# Designing an antibody against toxin CcdB

An arginine projects from a short helix of the Desulfuromonadia toxin CcdB, offering a binder both a positive charge and a long hydrocarbon stem. We follow an antibody Fv as it is mutated against the surrounding surface. All structures are modelled, and every effect comes from comparing computed interfaces rather than from measurement.

Target: MAQFDVYENADPESRTVIPFLLDVQHDLHQKLATRTVIPLVPIFSTDMEIKKLCPRFKVMGQDVAMSTPEMAGYPVCDLGIKVMSLTEDRTEILGAIDFLLSGF

Starting design: VH: QVQLQESGAEVMKPGASVKISCKATGYIFTNSAMEWVKQRPGHGLEWIGEINLNQGKIYYNEKFKGKATFTADTSSNTAYMQLSSLTSEDSAVYYCARRHGPMDYWGQGTTLTVSS VL: DIELTQSPATLSVTPGDSVSLSCRASQSILFILHWYQQKSHESPRLLIKYATVLESGIPSRFSGSGSGTDFTLSINSVETEDFGMYFCQQYGGVQFTFGGGTKLEIK

Modelled complex:
Amino acid sequence: MAQFDVYENADPESRTVIPFLLDVQHDLHQKLATRTVIPLVPIFSTDMEIKKLCPRFKVMGQDVAMSTPEMAGYPVCDLGIKVMSLTEDRTEILGAIDFLLSGF
Amino acid sequence: QVQLQESGAEVMKPGASVKISCKATGYIFTNSAMEWVKQRPGHGLEWIGEINLNQGKIYYNEKFKGKATFTADTSSNTAYMQLSSLTSEDSAVYYCARRHGPMDYWGQGTTLTVSS
Amino acid sequence: DIELTQSPATLSVTPGDSVSLSCRASQSILFILHWYQQKSHESPRLLIKYATVLESGIPSRFSGSGSGTDFTLSINSVETEDFGMYFCQQYGGVQFTFGGGTKLEIK
């Protein structure tokens, strides 16, 4: 469990809309009972034209968008299986979060 | 090199119980899920359920609740499925499969024959 | 439960033919559909994950397409080693289900 890990969504009621969750919580805070996650959704299910706010990634060969405004706390015990890491995309991910929160 | 090794073929009497093992090597056993799948001759594949070692949760297909029981031993990286109250309907090949999204690695299958 | 309907049930072809196998879901499963091959007396083998992604080590003559409810496995120029059963499998619902399978056999 690390920052920028991508988990499958284990919730059968939502995983056909939100297939993956991106962990954005810094490793210094890994003892908390929750993780801060951002949904990774199919690119056709987001209305956002602003690629800086909702950057796109390839996860398990599928094009997904980071739905940054839907950032939420998520119980650690409900996290699905880790499928990959987006550590190499940290600058774009953190840039989207900064843009959401500060407008820069 | 992920490998799943199942226990050998079993011949059982009606009413007995059997425990099939699946020993995993080549990956971190607790970071994934183990699936169990039934296949009768000339039939398709039927999902029995999952032991999700990542979450510590077990999920059963409703048809197999009361029939199948999943356990695991993390010290030996081995998953188990017990089938109880055997009938001729339980005669099949049983697979374990690792799930990491899809079922990407499968055991060789355990043939169970239930006959009087 | 989400039902997966595979068609045709049997497909008889000559090596070198190109074929398409259909899998239809009873409700949308997005791209959370996987394809497996099972040869006679063997365990299933993963071919395609998440509808379109070729698994490592699988020949490039295999491809997958579709999203939502309609999915296709394509084999470009069937080889003799490709004959056997093909199953689709969904992970989108509460219970995992397999399609009934398509048998690919030599004409």

H: and L: mark the antibody's heavy and light chains, each numbered sequentially, and unprefixed residues belong to the target. Every round starts from the working design, the best so far, and is judged against it.

## Round 1

Is H:His100Ile/L:Phe96Tyr likely to make the binder stickier toward the target?

Result: Yes, likely stickier, and it becomes the working design.

In CDR-H3, H:Ile100 gives up histidine's hydrogen bond to the Lys82 backbone but still rests against Ile81, plausibly a better match for that nonpolar side chain. L:Tyr96 makes no steady contact, while H:Gln55 gains a hydrogen bond to the Asp78 backbone. Neither mutation can be credited alone.

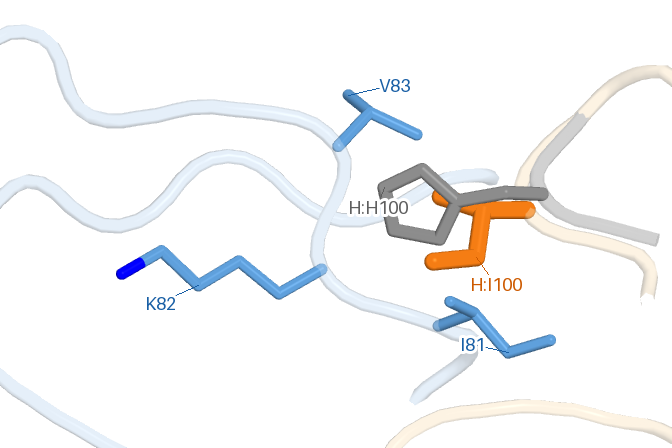
H:His100Ile beside Ile81, Lys82 and Val83, with the old side chain gray, the new one orange and target residues blue. In every panel, a dashed line is a polar contact in that particular model; the text follows the consensus of the predictions, so the two can differ.

## Round 2

What is the expected affinity change for H:Gln55Tyr/H:Ile100Asp/L:Lys49Phe/L:Tyr50Trp?

Result: A large decrease.

H:Tyr55 trades hydrogen bonds to the Asp78 and Leu79 backbone for packing against Val76 and Cys77. H:Asp100 only grazes Ile81, and a charge probably suits that nonpolar neighbour poorly. Both light-chain replacements keep their contacts, so suspicion falls on the heavy chain.

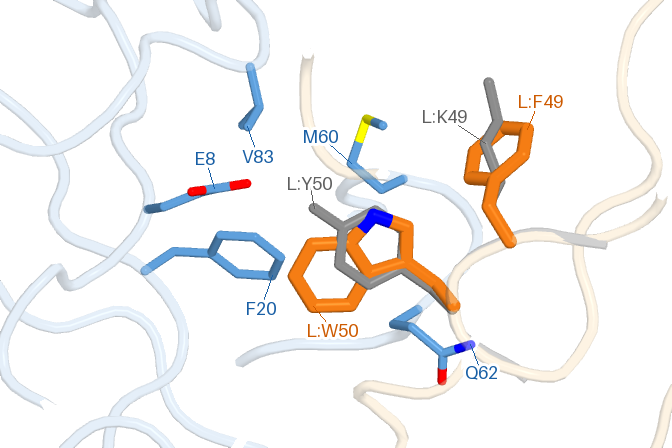
L:Tyr50Trp and L:Lys49Phe with Phe20, Met60 and Gln62.

## Round 3

Is H:Asn52Lys/H:Lys57Arg/H:Ile100Ala/L:Phe31Tyr predicted to make this binder stickier?

Result: No, much less sticky.

The model cannot place the antibody reliably, so only the old contacts offer clues. Alanine has little bulk to cover Ile81 as H:Ile100 does, and H:Lys52 brings a charge near the same residue. Arginine could in principle preserve H:Lys57's salt bridge to Asp78.

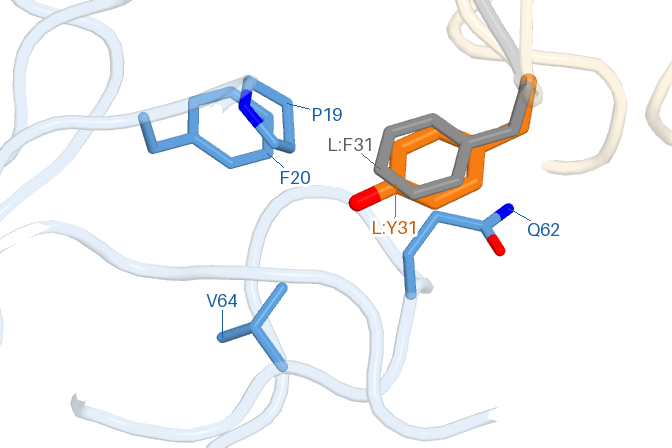
L:Phe31Tyr with Pro19, Phe20, Gln62 and Val64.

## Round 4

For predicted binding, is H:Arg99Asn/H:Gly101Pro/L:Leu30Met/L:Tyr91Gly an upgrade or a downgrade?

Result: A steep downgrade.

No dependable complex emerges. In the working design, H:Arg99 forms a salt bridge with Glu8, while L:Tyr91 hydrogen-bonds to Glu8 and lies against Arg15. Removing both the charge and the ring probably undermines this polar centre.

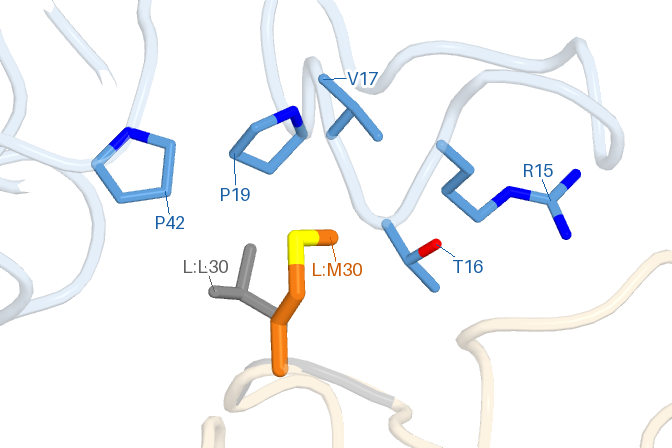
L:Leu30Met, laid onto the earlier design's pose, with Thr16, Pro19 and Pro42.

## Round 5

In the model, does L:Gly93Leu/L:Val94Asp weaken or strengthen the association?

Result: It weakens it greatly.

These CDR-L3 positions keep their backbone hydrogen bond to Arg15 and their packing on Pro12, although L:Ile32 loses its contact with Arg15. Setting a carboxylate against proline's nonpolar ring may be costly, but the contacts hardly explain so large a drop.

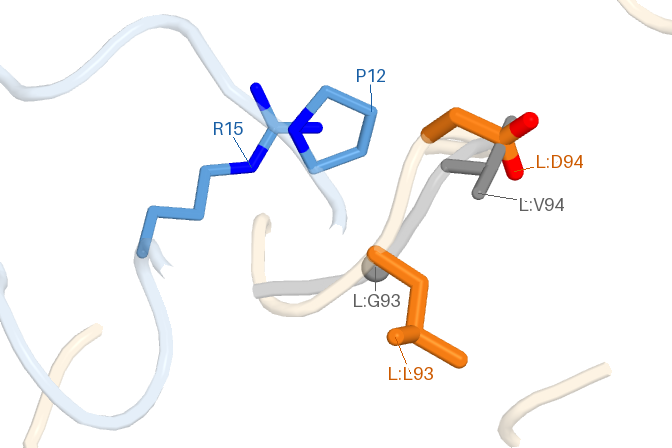
L:Gly93Leu and L:Val94Asp beside Pro12 and Arg15.

## Round 6

Is L:Ile29Met/L:Phe31Tyr/L:Tyr50Trp/L:Gly93Lys likely to make the binder stickier?

Result: No, likely about unchanged, so the working design stays.

L:Tyr31 leaves Pro19, Phe20 and Gln62 for Pro42 and Phe44, and L:Trp50 touches only Gln62. The H:Lys57 salt bridge, L:Leu30's packing and position 93's bond to Arg15 disappear. New contacts from H:Asn31 to Lys82 and from H:Asn54 to Gly80 may compensate.

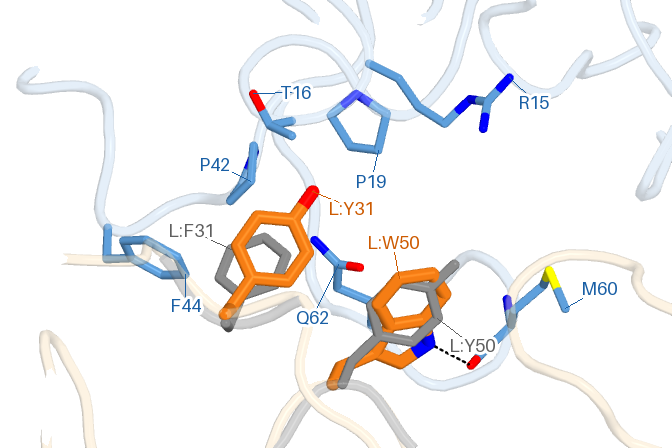
L:Tyr50Trp and L:Phe31Tyr, with the old binder laid onto the new pose, among Pro19, Pro42, Phe44 and Gln62.

## Round 7

What affinity change is expected from H:Asn54Tyr/H:Gln55Arg/H:Arg99Phe/H:Gly101Lys?

Result: A large decrease.

The binding position becomes uncertain. Phenylalanine cannot reproduce H:Arg99's salt bridge, and a lysine at H:101 evidently does not rescue the variant. Bulkier residues at H:54 and H:55 may also disturb the fit along the Asp78 to Gly80 backbone.

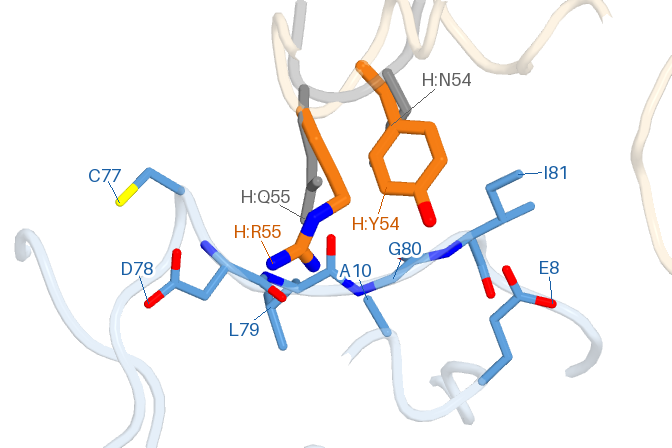
H:Gln55Arg and H:Asn54Tyr, laid onto the earlier design's pose, near Asp78, Leu79 and Gly80.

## Round 8

Does L:Ile29Met/L:Tyr50His make the modelled binder stickier?

Result: No, far less sticky.

The model finds no convincing arrangement. L:Ile29 only brushes Thr16, and methionine is tolerated there in round 6, which points toward L:His50. Its smaller, more polar ring probably covers Phe20 and Met60 less well than tyrosine does.

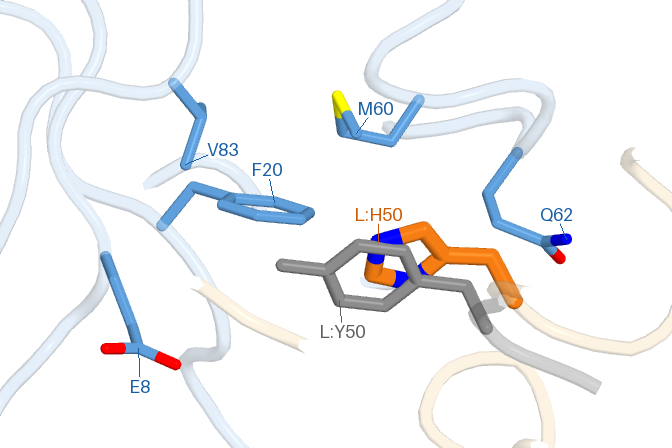
L:Tyr50His with Phe20, Met60 and Gln62.

## Round 9

Is H:Ser32Lys/L:Leu30Lys/L:Ile32Pro/L:Gly93Phe a predicted upgrade or downgrade?

Result: A major downgrade.

The complex is too uncertain to read. L:Lys30 puts a charge where leucine meets Pro19 and Pro42, and L:Pro32 replaces a side chain that leans on Arg15. Either could spoil the nonpolar face of CDR-L1.

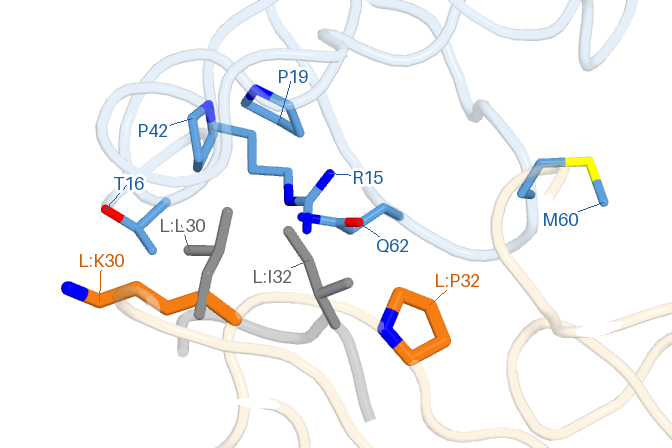
L:Leu30Lys and L:Ile32Pro near Arg15, Pro19 and Pro42.

## Round 10

Is H:Gly101Ser/L:Leu30Ile/L:Phe31Leu/L:Gly93Pro expected to weaken or strengthen the association?

Result: To weaken it sharply.

No reliable docking remains. Leucine lacks the broad ring that L:Phe31 spreads over Pro19, Phe20 and Gln62. Replacing two glycines, one with rigid proline, could also reshape both CDR3 loops.

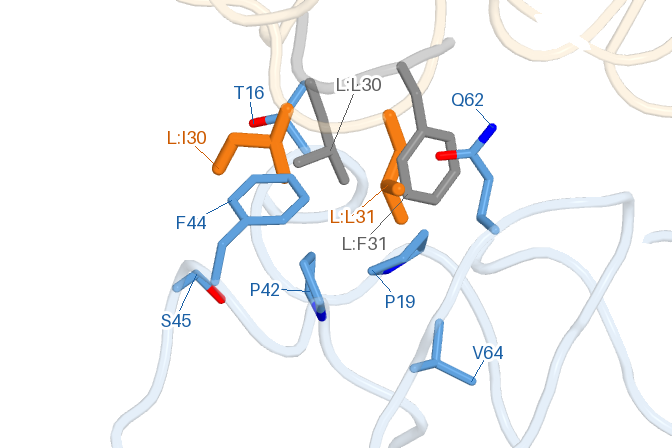
L:Phe31Leu and L:Leu30Ile near Pro19, Pro42 and Gln62.

## Round 11

Is L:Phe31Trp/L:Tyr50Met/L:Tyr91Phe/L:Gly92Arg likely to make the binder stickier?

Result: No, likely much less sticky.

The antibody has no well-defined placement. Both rings that meet Phe20 are altered, L:Phe91 lacks a hydroxyl for Glu8, and L:Arg92 brings a like charge toward Arg15. Their separate costs are unknown.

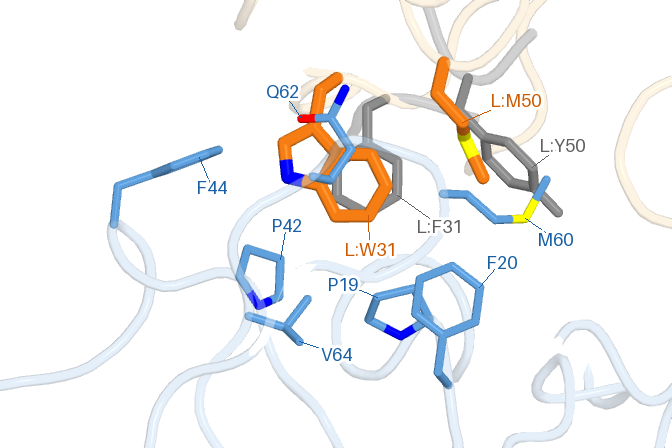
L:Phe31Trp and L:Tyr50Met with Pro19, Phe20, Met60 and Gln62.

## Round 12

What is the expected affinity change for L:Thr52Gln/L:Gly93Gln?

Result: A decrease.

L:Thr52 hydrogen-bonds to Gln62, whereas the longer glutamine packs against it and bonds to the Gly61 backbone. L:Gln93 loses the backbone bond to Arg15, and L:Lys49 comes off Met60. The new contacts apparently do not repay these losses.

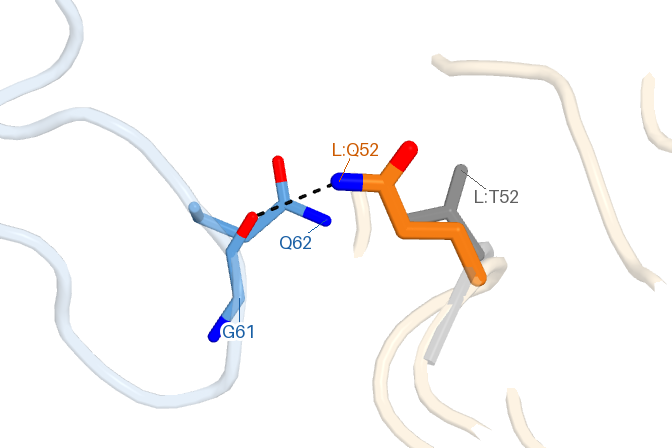
L:Thr52Gln beside Gly61 and Gln62.

## Round 13

Is H:Arg99Gln/H:Gly101Thr/L:Tyr50Lys/L:Val53Ala predicted to make this binder stickier?

Result: No, far less sticky.

The model cannot settle on a complex. Neutral glutamine cannot form a salt bridge with Glu8, and L:Lys50 replaces the ring on Phe20 and Met60 with a flexible, charged chain. Two separate footholds are probably lost together.

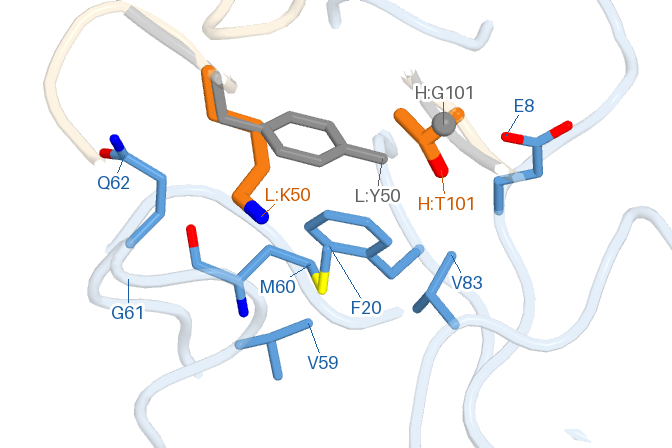
L:Tyr50Lys and H:Gly101Thr, laid onto the earlier design's pose, with Glu8, Phe20 and Met60.

## Round 14

For modelled binding, is H:Ser32Gly/H:Asn54Tyr/H:Ile100Val/L:Ile29Tyr an upgrade or a downgrade?

Result: A large downgrade.

The docking is unreliable, although only H:Ile100 among these positions has a firm contact to lose. Valine may reach Ile81 less well, and the tyrosines may crowd their surroundings, but the old contacts do not settle the cause.

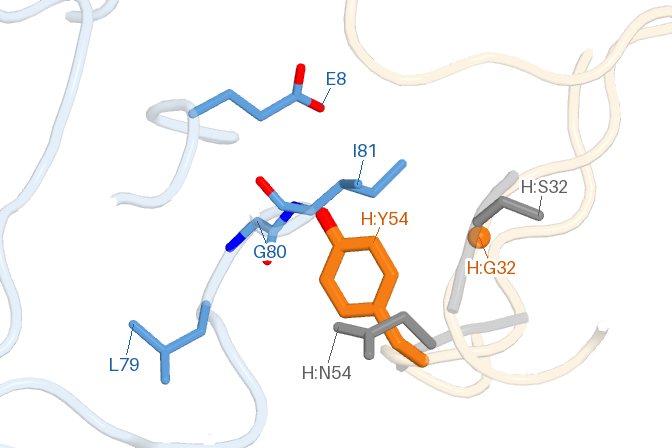
H:Asn54Tyr and H:Ser32Gly, laid onto the earlier design's pose, near Leu79, Gly80 and Ile81.

## Round 15

In the prediction, does H:Ala33Tyr/L:Phe31Ser/L:Val53Phe/L:Tyr91Ser weaken or strengthen the association?

Result: It weakens it severely.

No trustworthy complex appears. The serines remove rings that cover Pro19 and Phe20 on one side, and Glu8 and Arg15 on the other. Rings added at two marginal positions do not make up for them.

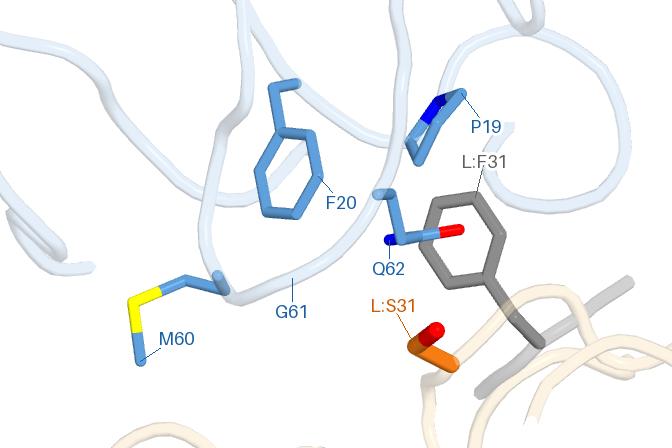
L:Phe31Ser with Pro19, Phe20 and Gln62.

## Round 16

Is H:Lys57Phe/L:Phe31Tyr/L:Tyr50Phe/L:Gly92Val likely to make the binder stickier?

Result: No, likely less sticky.

H:Phe57 forfeits the Asp78 salt bridge. L:Tyr31 shifts toward Pro42 and Phe44, as in round 6, and neither it nor L:Phe50 covers Phe20. L:Leu30 and L:Ile32 also lose their packing. New hydrogen bonds from H:Asn31 to Lys82 and from H:Gly101 to Glu8 seem too little in return.

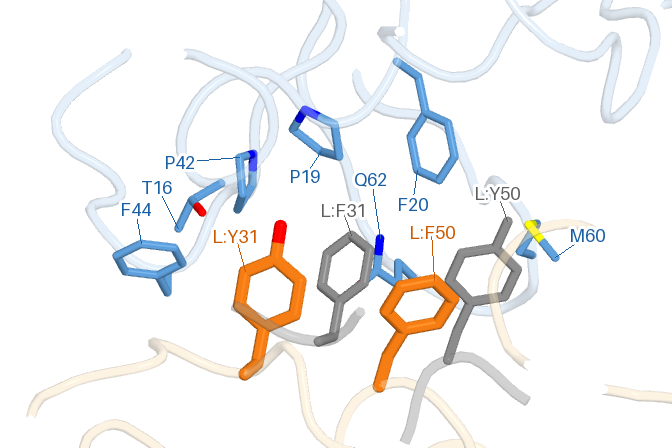
L:Phe31Tyr and L:Tyr50Phe with Phe20, Pro42, Phe44 and Met60.

## Round 17

What affinity change is expected from H:Gln55Asn/L:Leu30Val/L:Ile32Leu/L:Val94Ile?

Result: An increase, making this the working design.

L:Val30 exchanges Pro19 for Thr16 while keeping Pro42, L:Leu32 adds Thr16 to its contact with Arg15, and L:Ile94 stays on Pro12. The shorter H:Asn55 loses its hydrogen bonds to the target backbone in this model. A closer nonpolar fit around Thr16 may outweigh that loss, though no mutation is tested alone.

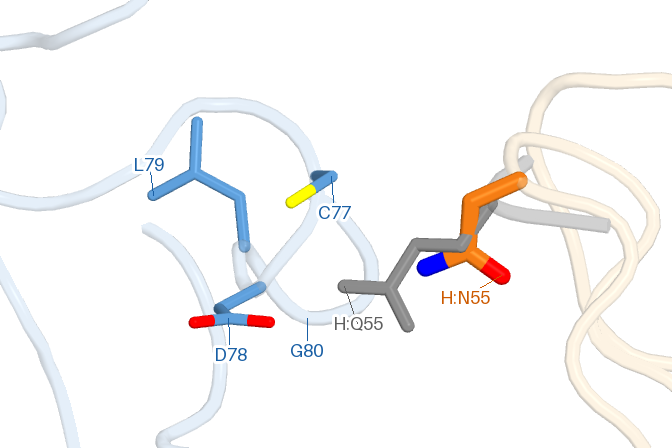
H:Gln55Asn beside Cys77, Asp78 and Leu79.

## Round 18

Is H:Asn31Asp/H:Asn52Tyr/L:Tyr91His/L:Gln95Pro predicted to make this binder stickier?

Result: Yes, stickier, and all four mutations are kept.

Where asparagine scarcely reaches the target, H:Tyr52 hydrogen-bonds to Glu8 and Arg15 and packs against Ala10 and Ile81. L:His91 keeps its hold on Arg15 and forms a hydrogen bond to Glu8, which L:Tyr91 no longer makes after round 17. H:Asn54 engages Leu79, Gly80 and Ile81, while H:Asp31 and L:Pro95 have little or no contact.

Hydrogen bonds from H:Lys57 to Cys77 and from L:Gly93 to Arg15 are lost. The richer network around Glu8 and Arg15 is a plausible source of the net gain.

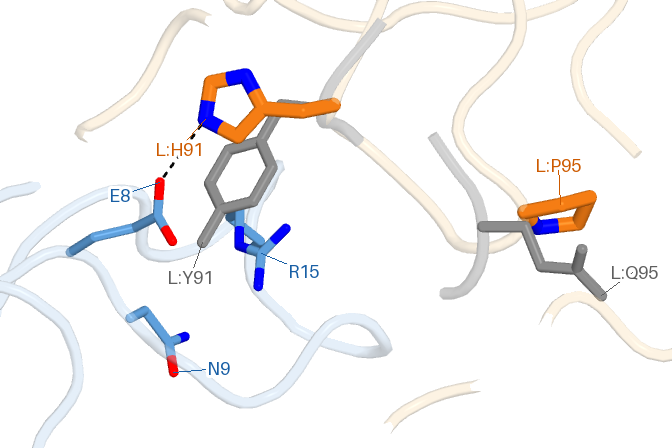
L:Tyr91His and L:Gln95Pro with Glu8, Asn9 and Arg15.

## The final design

The best design combines the mutations of rounds 1, 17 and 18. Its interface is confidently modelled, and its predicted binding is far better than that of the starting design.

Final design: VH: QVQLQESGAEVMKPGASVKISCKATGYIFTDSAMEWVKQRPGHGLEWIGEIYLNNGKIYYNEKFKGKATFTADTSSNTAYMQLSSLTSEDSAVYYCARRIGPMDYWGQGTTLTVSS VL: DIELTQSPATLSVTPGDSVSLSCRASQSIVFLLHWYQQKSHESPRLLIKYATVLESGIPSRFSGSGSGTDFTLSINSVETEDFGMYFCQQHGGIPYTFGGGTKLEIK

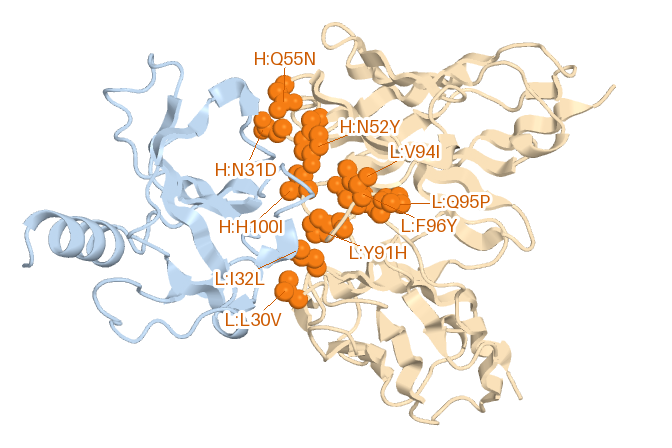
The whole final complex, with the target pale blue, the binder pale orange and side chains that differ from the start as orange spheres.

## What this target wants

Because mutations always come in groups, preferences at single positions are inferences. At Glu8 and Arg15, the predictions favor a positive charge for the glutamate, supplied by H:Arg99 despite its closeness to Arg15, and rings that can hydrogen-bond: H:Tyr52, L:His91 and L:Tyr96.

Around this centre they favor nonpolar cover. L:Phe31 and L:Tyr50 lie over the patch formed by Pro19, Phe20 and Met60. Aliphatic side chains serve the rest, with H:Ile100 on Ile81 and Val83, L:Val30 and L:Leu32 around Thr16, and L:Ile94 on Pro12.

At the edges, short polar residues fare well. In the final model, H:Asn54 and H:Asn55 bond to the backbone between Cys77 and Gly80, and L:Thr52 bonds to Gln62. The longer H:Lys57 supplies a counter-charge for Asp78.

The predictions disfavor variants that remove H:Arg99, strip the rings from L:31, L:50 or L:91, shrink H:Ile100, or put charges against Ile81 or the target's prolines. Every replacement of H:Gly101 also accompanies a large predicted loss, so that glycine is safest left in place.